# A minibinder against a HicB family antitoxin

Our target was a HicB family antitoxin of a type II toxin-antitoxin system from Pseudomonadota.

Target sequence: MNTMNYHGYTARLAYDERGHIFIGRVLGLRAPITFYAQTVEGLRVQFHAAIDSYLSACLDRGIRPEEPISGRVQLRLAPEMHGAVRVAAQTARKTVNQWVCEVLGQALRG

Starting binder, 64 residues: SPTPFLQFLLRVVASSKTEEEARKKVLGSVEFAKKGADSEEEAAQNQRDYEAALKVLEARFGNQ

The two are predicted to dock like this:
Amino acid sequence: MNTMNYHGYTARLAYDERGHIFIGRVLGLRAPITFYAQTVEGLRVQFHAAIDSYLSACLDRGIRPEEPISGRVQLRLAPEMHGAVRVAAQTARKTVNQWVCEVLGQALRG
Amino acid sequence: SPTPFLQFLLRVVASSKTEEEARKKVLGSVEFAKKGADSEEEAAQNQRDYEAALKVLEARFGNQ
């Protein structure tokens, strides 16, 4: 597991066996939000607490919280690449969006 | 108030049964956290948190 989600926010997770430490870092915010635990369940507790504290602090200060990552990305492709992607998606009987998301998922797992 | 990393280190110190265990975990934690830091400022804060946690560790296990 490489991510956790809460209230639309996503955190990337890292683990080091030698240090017995999980680190989570919330994605897409200008201000860094980092949290730490010795177990996955502890990390989830700290993630929820960090987001709740962030939202509470925003409310107390009259500041609009930064929105979670939307999942929407605009790409500009060279014409040759665009055509190749379209053909590959058609061959796989998928939309371009589906095909690209699967490729991205494979690359992020590797 | 303590940083999230210092709070974490203090939980490690409190949950450890021996000084050797606590030292190994706290040291490993700070080395990994500094390696993953997004800035020199964050890494420096992690180092200061480590030094603060060591004082608490020493008070708990060895200097009574």

Every structure and binding effect here came from computation, and none was tested by experiment.

## Phe32 to Asn, Asp38 to Glu and Glu42 to Gln

These three mutations, applied to the starting binder, yielded a looser predicted binder. The variant had no reliable pose, so let's look at what it replaced. Phe32, in the binder's second helix, had covered the target's Ala14, Tyr15, Asp16, Ile21 and Ile23. Asp38 in the following loop and Glu42 in the third helix had both formed salt bridges with the target's Arg25. A greasy ring and a negative charge went together, so we couldn't blame any one mutation. The starting design remained the running best.

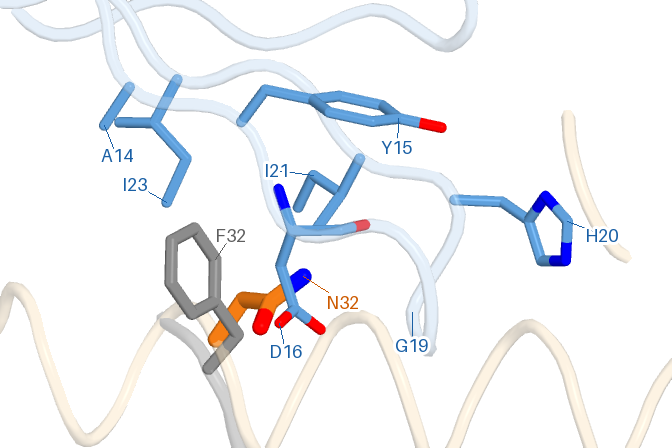
Phe32 to Asn, overlaid on the earlier pose near the target's Asp16, Ile21 and Ile23, with the old side chain gray, the new one orange and target residues blue. Throughout, dashed lines are the polar contacts of just the one model drawn; only those that persist from model to model count as bonds in the text.

## Pro4 to Leu, Phe5 to Trp and Ser29 to Ala

When introduced into the binder, this trio impaired predicted binding. Pro4 and Phe5, early in the first helix, had both rested against the target's Tyr36, while Ser29 in the second helix only grazed its Gly19 and Ile21. Larger side chains may have crowded the tyrosine, but with no trustworthy pose that stayed a guess, and we kept none of them.

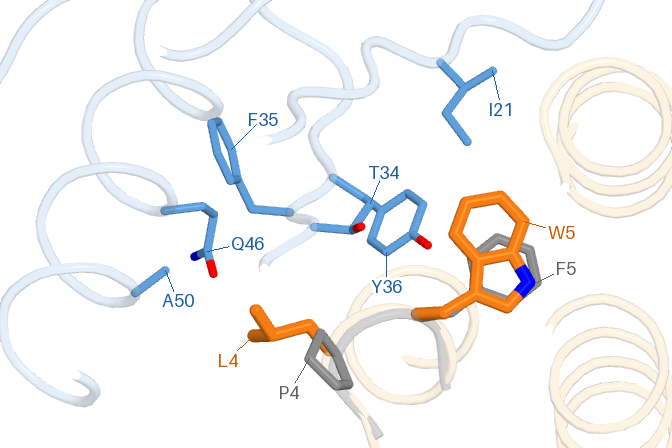
Pro4 to Leu and Phe5 to Trp, overlaid on the earlier pose near the target's Thr34, Phe35 and Tyr36.

## Glu42 to Val

The computed verdict on Glu42 to Val was that binding worsened. This time the binder's glutamate changed alone, and the model could no longer place the binder with confidence. Valine has no charge to offer the target's Arg25, so the missing salt bridge was the likely cause.

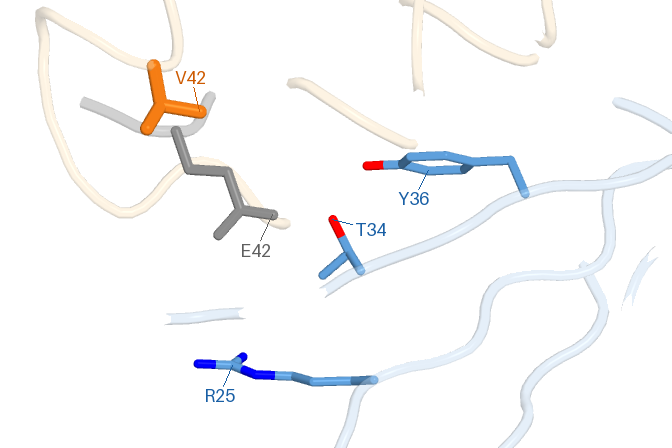
Glu42 to Val, with the target's Arg25, Thr34 and Tyr36.

## Phe5 to Tyr

Phe5 to Tyr was predicted to be unfavorable for binding. It added only a hydroxyl to the binder ring that lay against the target's Tyr36, yet the pose became uncertain. Perhaps the site had little spare room, which would also fit the earlier variant carrying tryptophan here. Phe5 stayed.

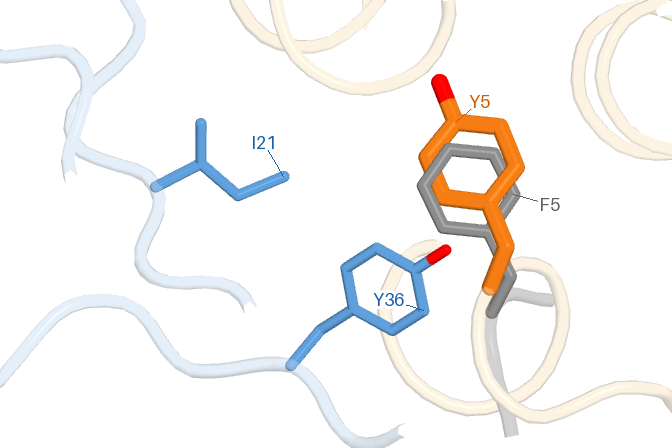
Phe5 to Tyr, beside the target's Ile21 and Tyr36.

## Arg11 to Ala, Val12 to Ala and Lys25 to Glu

Together, these mutations yielded a looser binder in the model, with no dependable pose. In the binder's first helix, Arg11 had hydrogen bonded to the backbone of the target's Tyr36, and Val12 had leaned on its Gln38. Lys25, in the binder's second helix, had only brushed the target's Gly19, His20 and Gln38. Alanine could neither supply arginine's hydrogen bond nor fill valine's space, though the charge reversal may have mattered too.

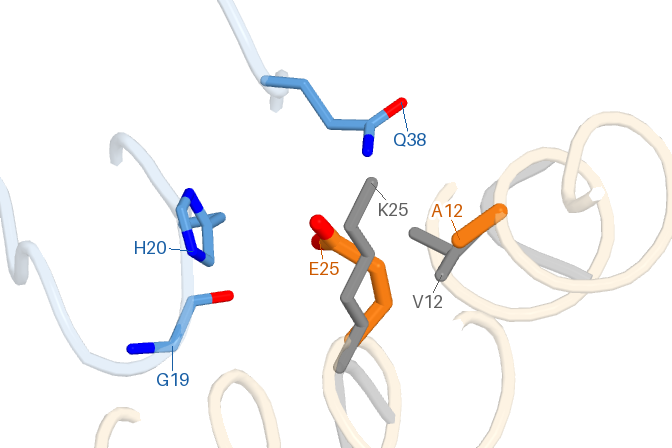
Lys25 to Glu and Val12 to Ala, overlaid on the earlier pose near the target's Gly19, His20 and Gln38.

## Phe32 to Val

Introducing Phe32 to Val had essentially no effect on predicted binding. The binder's smaller side chain held on to the target's Asp16 and Ile21 but gave up Ala14, Tyr15 and Ile23. The binder's Lys35 also came close to the target's Arg18, another positive charge. Those contacts didn't explain why the variant held up, but the full ring was apparently dispensable. With nothing gained, we kept Phe32.

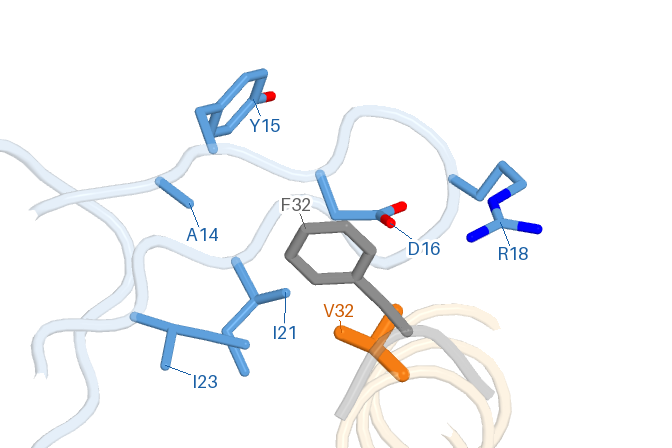
Phe32 to Val, with the target's Ala14, Tyr15, Asp16, Arg18, Ile21 and Ile23.

## Glu42 to Thr

For Glu42 to Thr, the modeled verdict was worse binding, without a convincing pose. Threonine can hydrogen bond, but it is short and neutral. Polarity alone, it seemed, couldn't replace the binder's salt bridge to the target's Arg25.

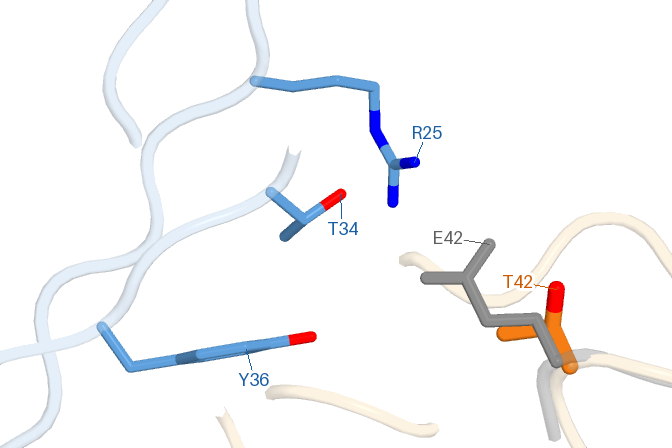
Glu42 to Thr, overlaid on the earlier pose near the target's Arg25, Thr34 and Tyr36.

## Lys25 to Arg

Lys25 to Arg came out unfavorable for predicted binding. The binder's lysine had made only glancing contact with the target's Gly19, His20 and Gln38, and arginine preserved its charge. Even so, the pose became unreliable, which the contacts didn't account for. The starting design was still the running best.

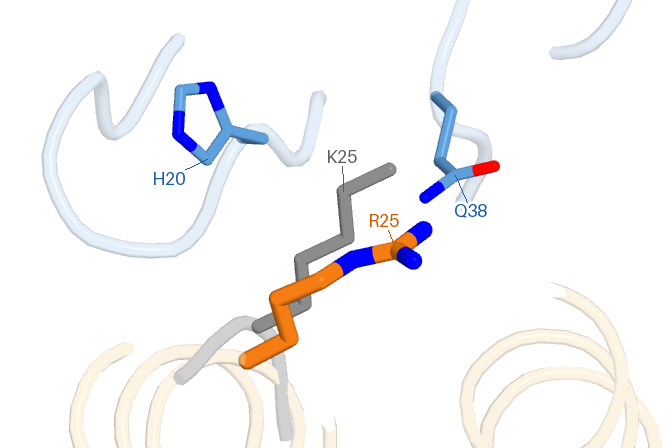
Lys25 to Arg, near the target's His20 and Gln38.

## Asp38 to Ile

Asp38 to Ile, applied to the binder, yielded a tighter predicted binder. This loop position gave up its salt bridge to the target's Arg25, but isoleucine still lay against that arginine and also reached the target's Pro32. Remember that arginine has a hydrocarbon stalk beneath its charged tip. Nonpolar contact with the stalk and the proline plausibly outweighed the lost ion pair, especially with the binder's Glu42 still there to meet the charge. This variant became the running best.

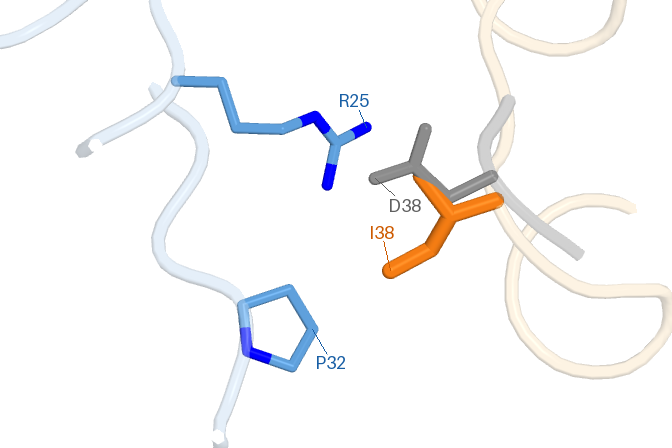
Asp38 to Ile, with the target's Arg25 and Pro32.

## Gly36 to Glu

When added to the Ile38 binder, Gly36 to Glu greatly improved predicted binding. In that background the glycine, at the end of the second helix, had only skimmed the target's Arg25. Glutamate settled against the target's Ile23, and a backbone hydrogen bond to Arg25, seen in the starting design, returned. Notice that it made no salt bridge. The gain may have come from new packing, a steadier helix than glycine allows, and a negative charge in a basic neighborhood. We carried Glu36 forward.

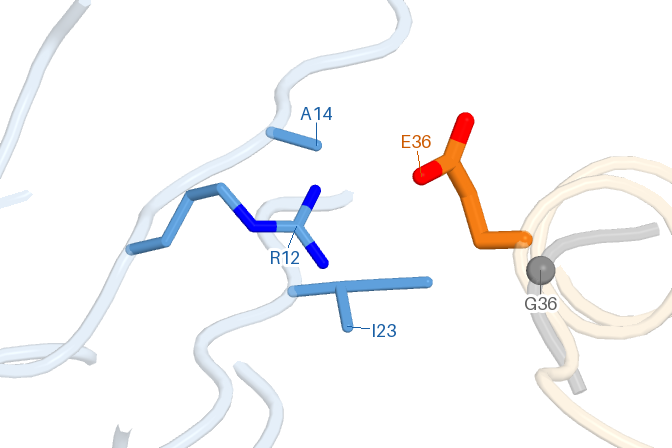
Gly36 to Glu, with the target's Arg12, Ala14 and Ile23.

## Lys55 to Val

The computed verdict on Lys55 to Val was that binding held steady. Neither side chain at this position in the binder's third helix made lasting contact with the target, which probably explained the indifference. The running best kept its lysine.

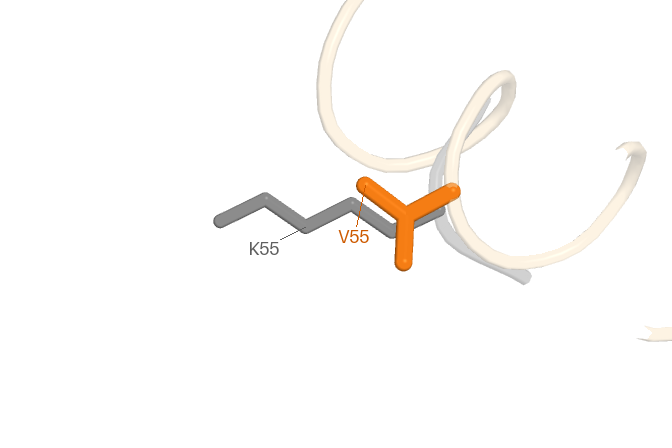
Lys55 to Val, with no target residue close enough to be drawn.

## Glu42 to Phe

Glu42 to Phe was predicted to be strongly unfavorable for binding, and no credible pose emerged. An aromatic ring can stack on an arginine, but here it apparently couldn't stand in for the binder's salt bridge to the target's Arg25. With Asp38 gone, this had been the only ion pair to that arginine.

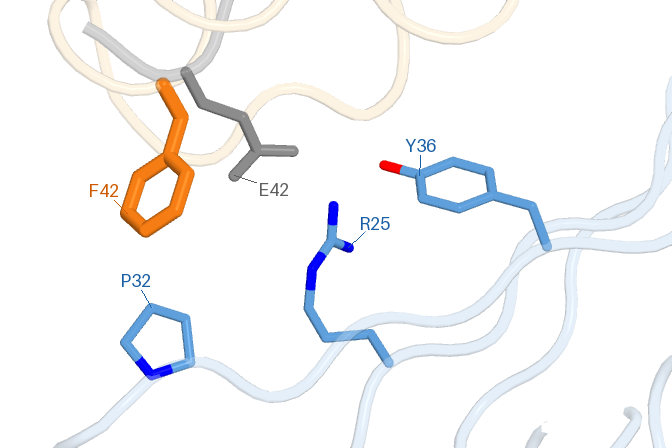
Glu42 to Phe, near the target's Arg25, Pro32 and Tyr36.

## Ile38 to Tyr

Ile38 to Tyr yielded a looser binder than the running best in the model. The tyrosine in the binder's loop still lay on the target's Arg25 but lost Pro32. Aspartate had also missed that proline, so a compact, branched side chain seemed the better fit. Ile38 stayed.

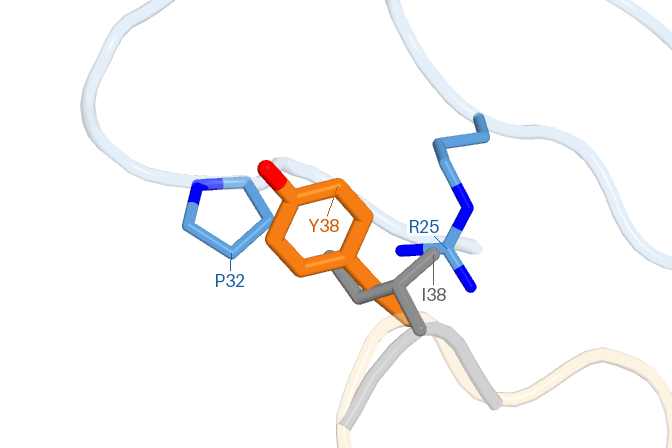
Ile38 to Tyr, with the target's Arg25 and Pro32.

## Ser15 to Lys, Lys25 to Leu and Gly28 to Tyr

When introduced together, these mutations improved predicted binding. Lys15, in the binder's first helix, only grazed the target's Gln38, as serine had. The visible changes were in the second helix, where two marginal positions now made real contact: Leu25 with the target's Gly19 and His20, and Tyr28 with its Arg18 and Gly19. A target glycine leaves backbone exposed for larger side chains to cover, so this added packing was a plausible explanation. We couldn't divide the credit, and all three entered the running best.

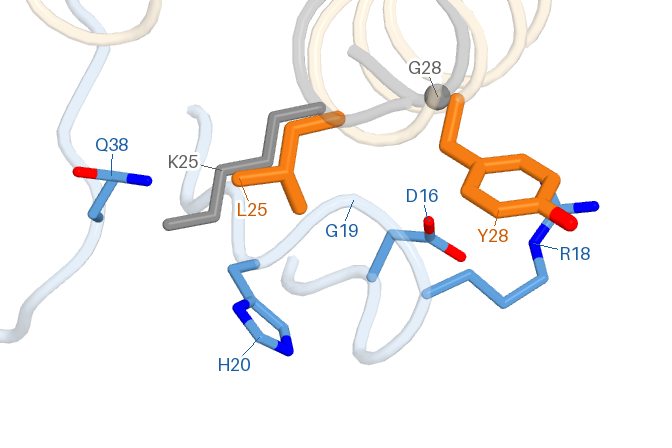
Lys25 to Leu and Gly28 to Tyr, with the target's Asp16, Arg18, Gly19, His20 and Gln38.

## Glu36 to Lys

For Glu36 to Lys, the modeled verdict was much worse binding, with the binder's placement left in doubt. Its glutamate had provided packing on the target's Ile23 and a backbone hydrogen bond to Arg25. Lysine is also long and comfortable in helices, so those qualities alone apparently weren't enough. A positive charge near the target's arginine was the likely problem, and we kept Glu36.

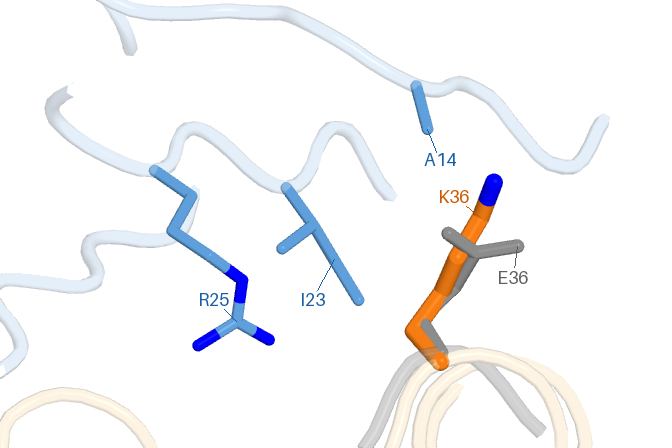
Glu36 to Lys, overlaid on the earlier pose near the target's Ala14, Ile23 and Arg25.

## Phe8 to Ile, Arg11 to Tyr and Glu42 to Asn

This combination was highly unfavorable for predicted binding and gave no reliable pose. Phe8, in the binder's first helix, had nestled among the target's Ile21, Tyr36, Ala37 and Gln38. Replacing it came on top of removing the arginine that bonded to the target's Tyr36 backbone and the glutamate that paired with its Arg25. Given the other variants at binder position 42, that mutation alone might have sufficed, so we learned little about its companions.

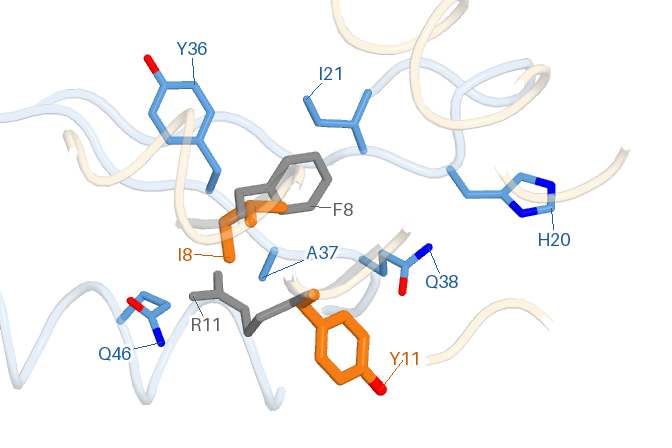
Phe8 to Ile and Arg11 to Tyr, overlaid on the earlier pose near the target's Ile21, Tyr36, Ala37 and Gln38.

## Glu42 to Ala

Glu42 to Ala, applied to the running best, yielded a far looser predicted binder with an uncertain pose. Alanine is small and suits a helix, so crowding was an unlikely explanation. That pointed once more to the lost salt bridge with the target's Arg25.

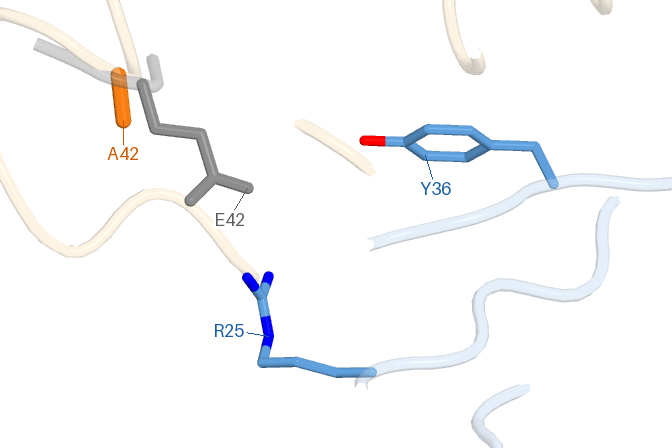
Glu42 to Ala, overlaid on the earlier pose near the target's Arg25 and Tyr36.

## Phe8 to His

Introducing Phe8 to His impaired predicted binding. The binder's histidine kept contact with the target's Ile21, Tyr36 and Ala37 but no longer reached Gln38. A smaller, more polar ring probably covered this largely hydrophobic patch less well, and Phe8 stayed.

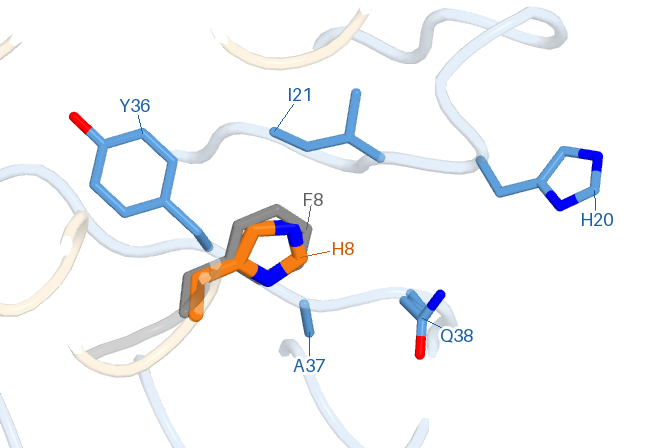
Phe8 to His, with the target's His20, Ile21, Tyr36, Ala37 and Gln38.

## Phe32 to Leu, Glu36 to Lys and Ala37 to Ile

The computed verdict on these three was that binding worsened sharply, leaving no trustworthy pose. Leucine shrank the binder side chain over the target's Ile21 and Ile23, and isoleucine enlarged a loop residue that had scarcely met the target's Arg25. But lysine at binder position 36 had already caused a large predicted loss alone, so it could have explained this one. None was kept.

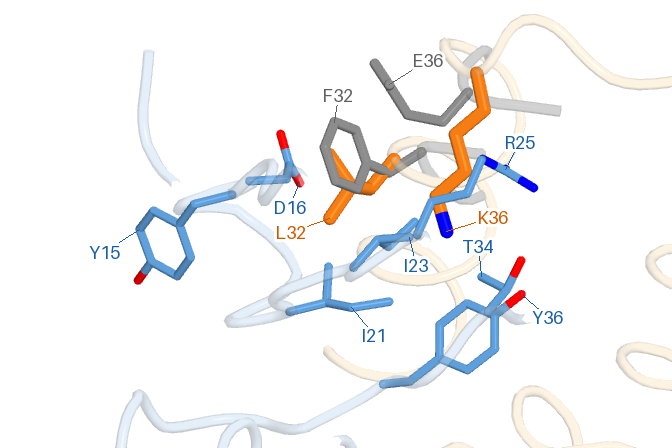
Phe32 to Leu and Glu36 to Lys, overlaid on the earlier pose near the target's Ile21, Ile23 and Arg25.

## The design as a whole

The best design overall carried Ser15 to Lys, Lys25 to Leu, Gly28 to Tyr, Gly36 to Glu and Asp38 to Ile. It was predicted to bind far better than the start, with a confidently modeled interface. In that model, the binder's unchanged Glu31 formed a salt bridge with the target's Arg18, while the binder's Ile38 lay on Arg25 but no longer clearly on Pro32.

Final sequence: SPTPFLQFLLRVVAKSKTEEEARKLVLYSVEFAKKEAISEEEAAQNQRDYEAALKVLEARFGNQ

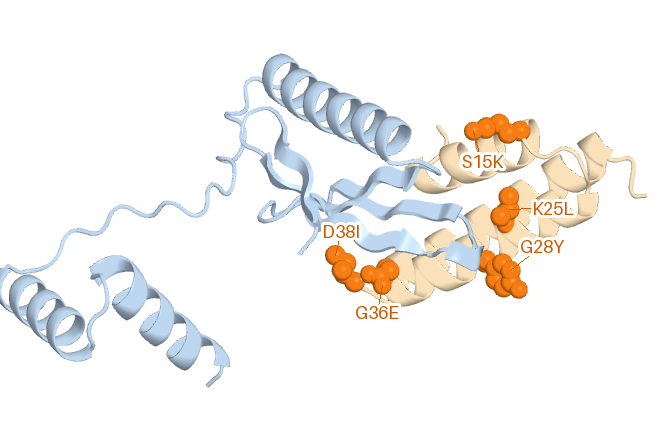
The final complex, with the target pale blue, the binder pale orange and side chains that differ from the start as orange spheres.

## What this target wanted from a binder

Around the target's Arg25, the predictions favored a division of labor among binder residues: Glu42 for the salt bridge, compact nonpolar Ile38 for packing, and Glu36 for a backbone hydrogen bond and contact with the target's Ile23. They disfavored every neutral replacement tried at binder position 42, lysine at 36, and tyrosine in place of Ile38.

Around the target's Tyr36, they favored plain phenylalanine at binder positions 5 and 8 over the more polar rings tried. The binder's Pro4, Arg11 and Val12 supplied supporting contacts, though none was tested alone.

Over the target's Ile21 and Ile23, binder position 32 accepted either phenylalanine or valine. Along the target's Arg18, Gly19 and His20, the models favored the packing of the binder's Leu25 and Tyr28, introduced together with Lys15, and disfavored arginine at binder position 25. Overall, the predictions favored well-fitted nonpolar side chains across this surface, with acidic ones facing its arginines.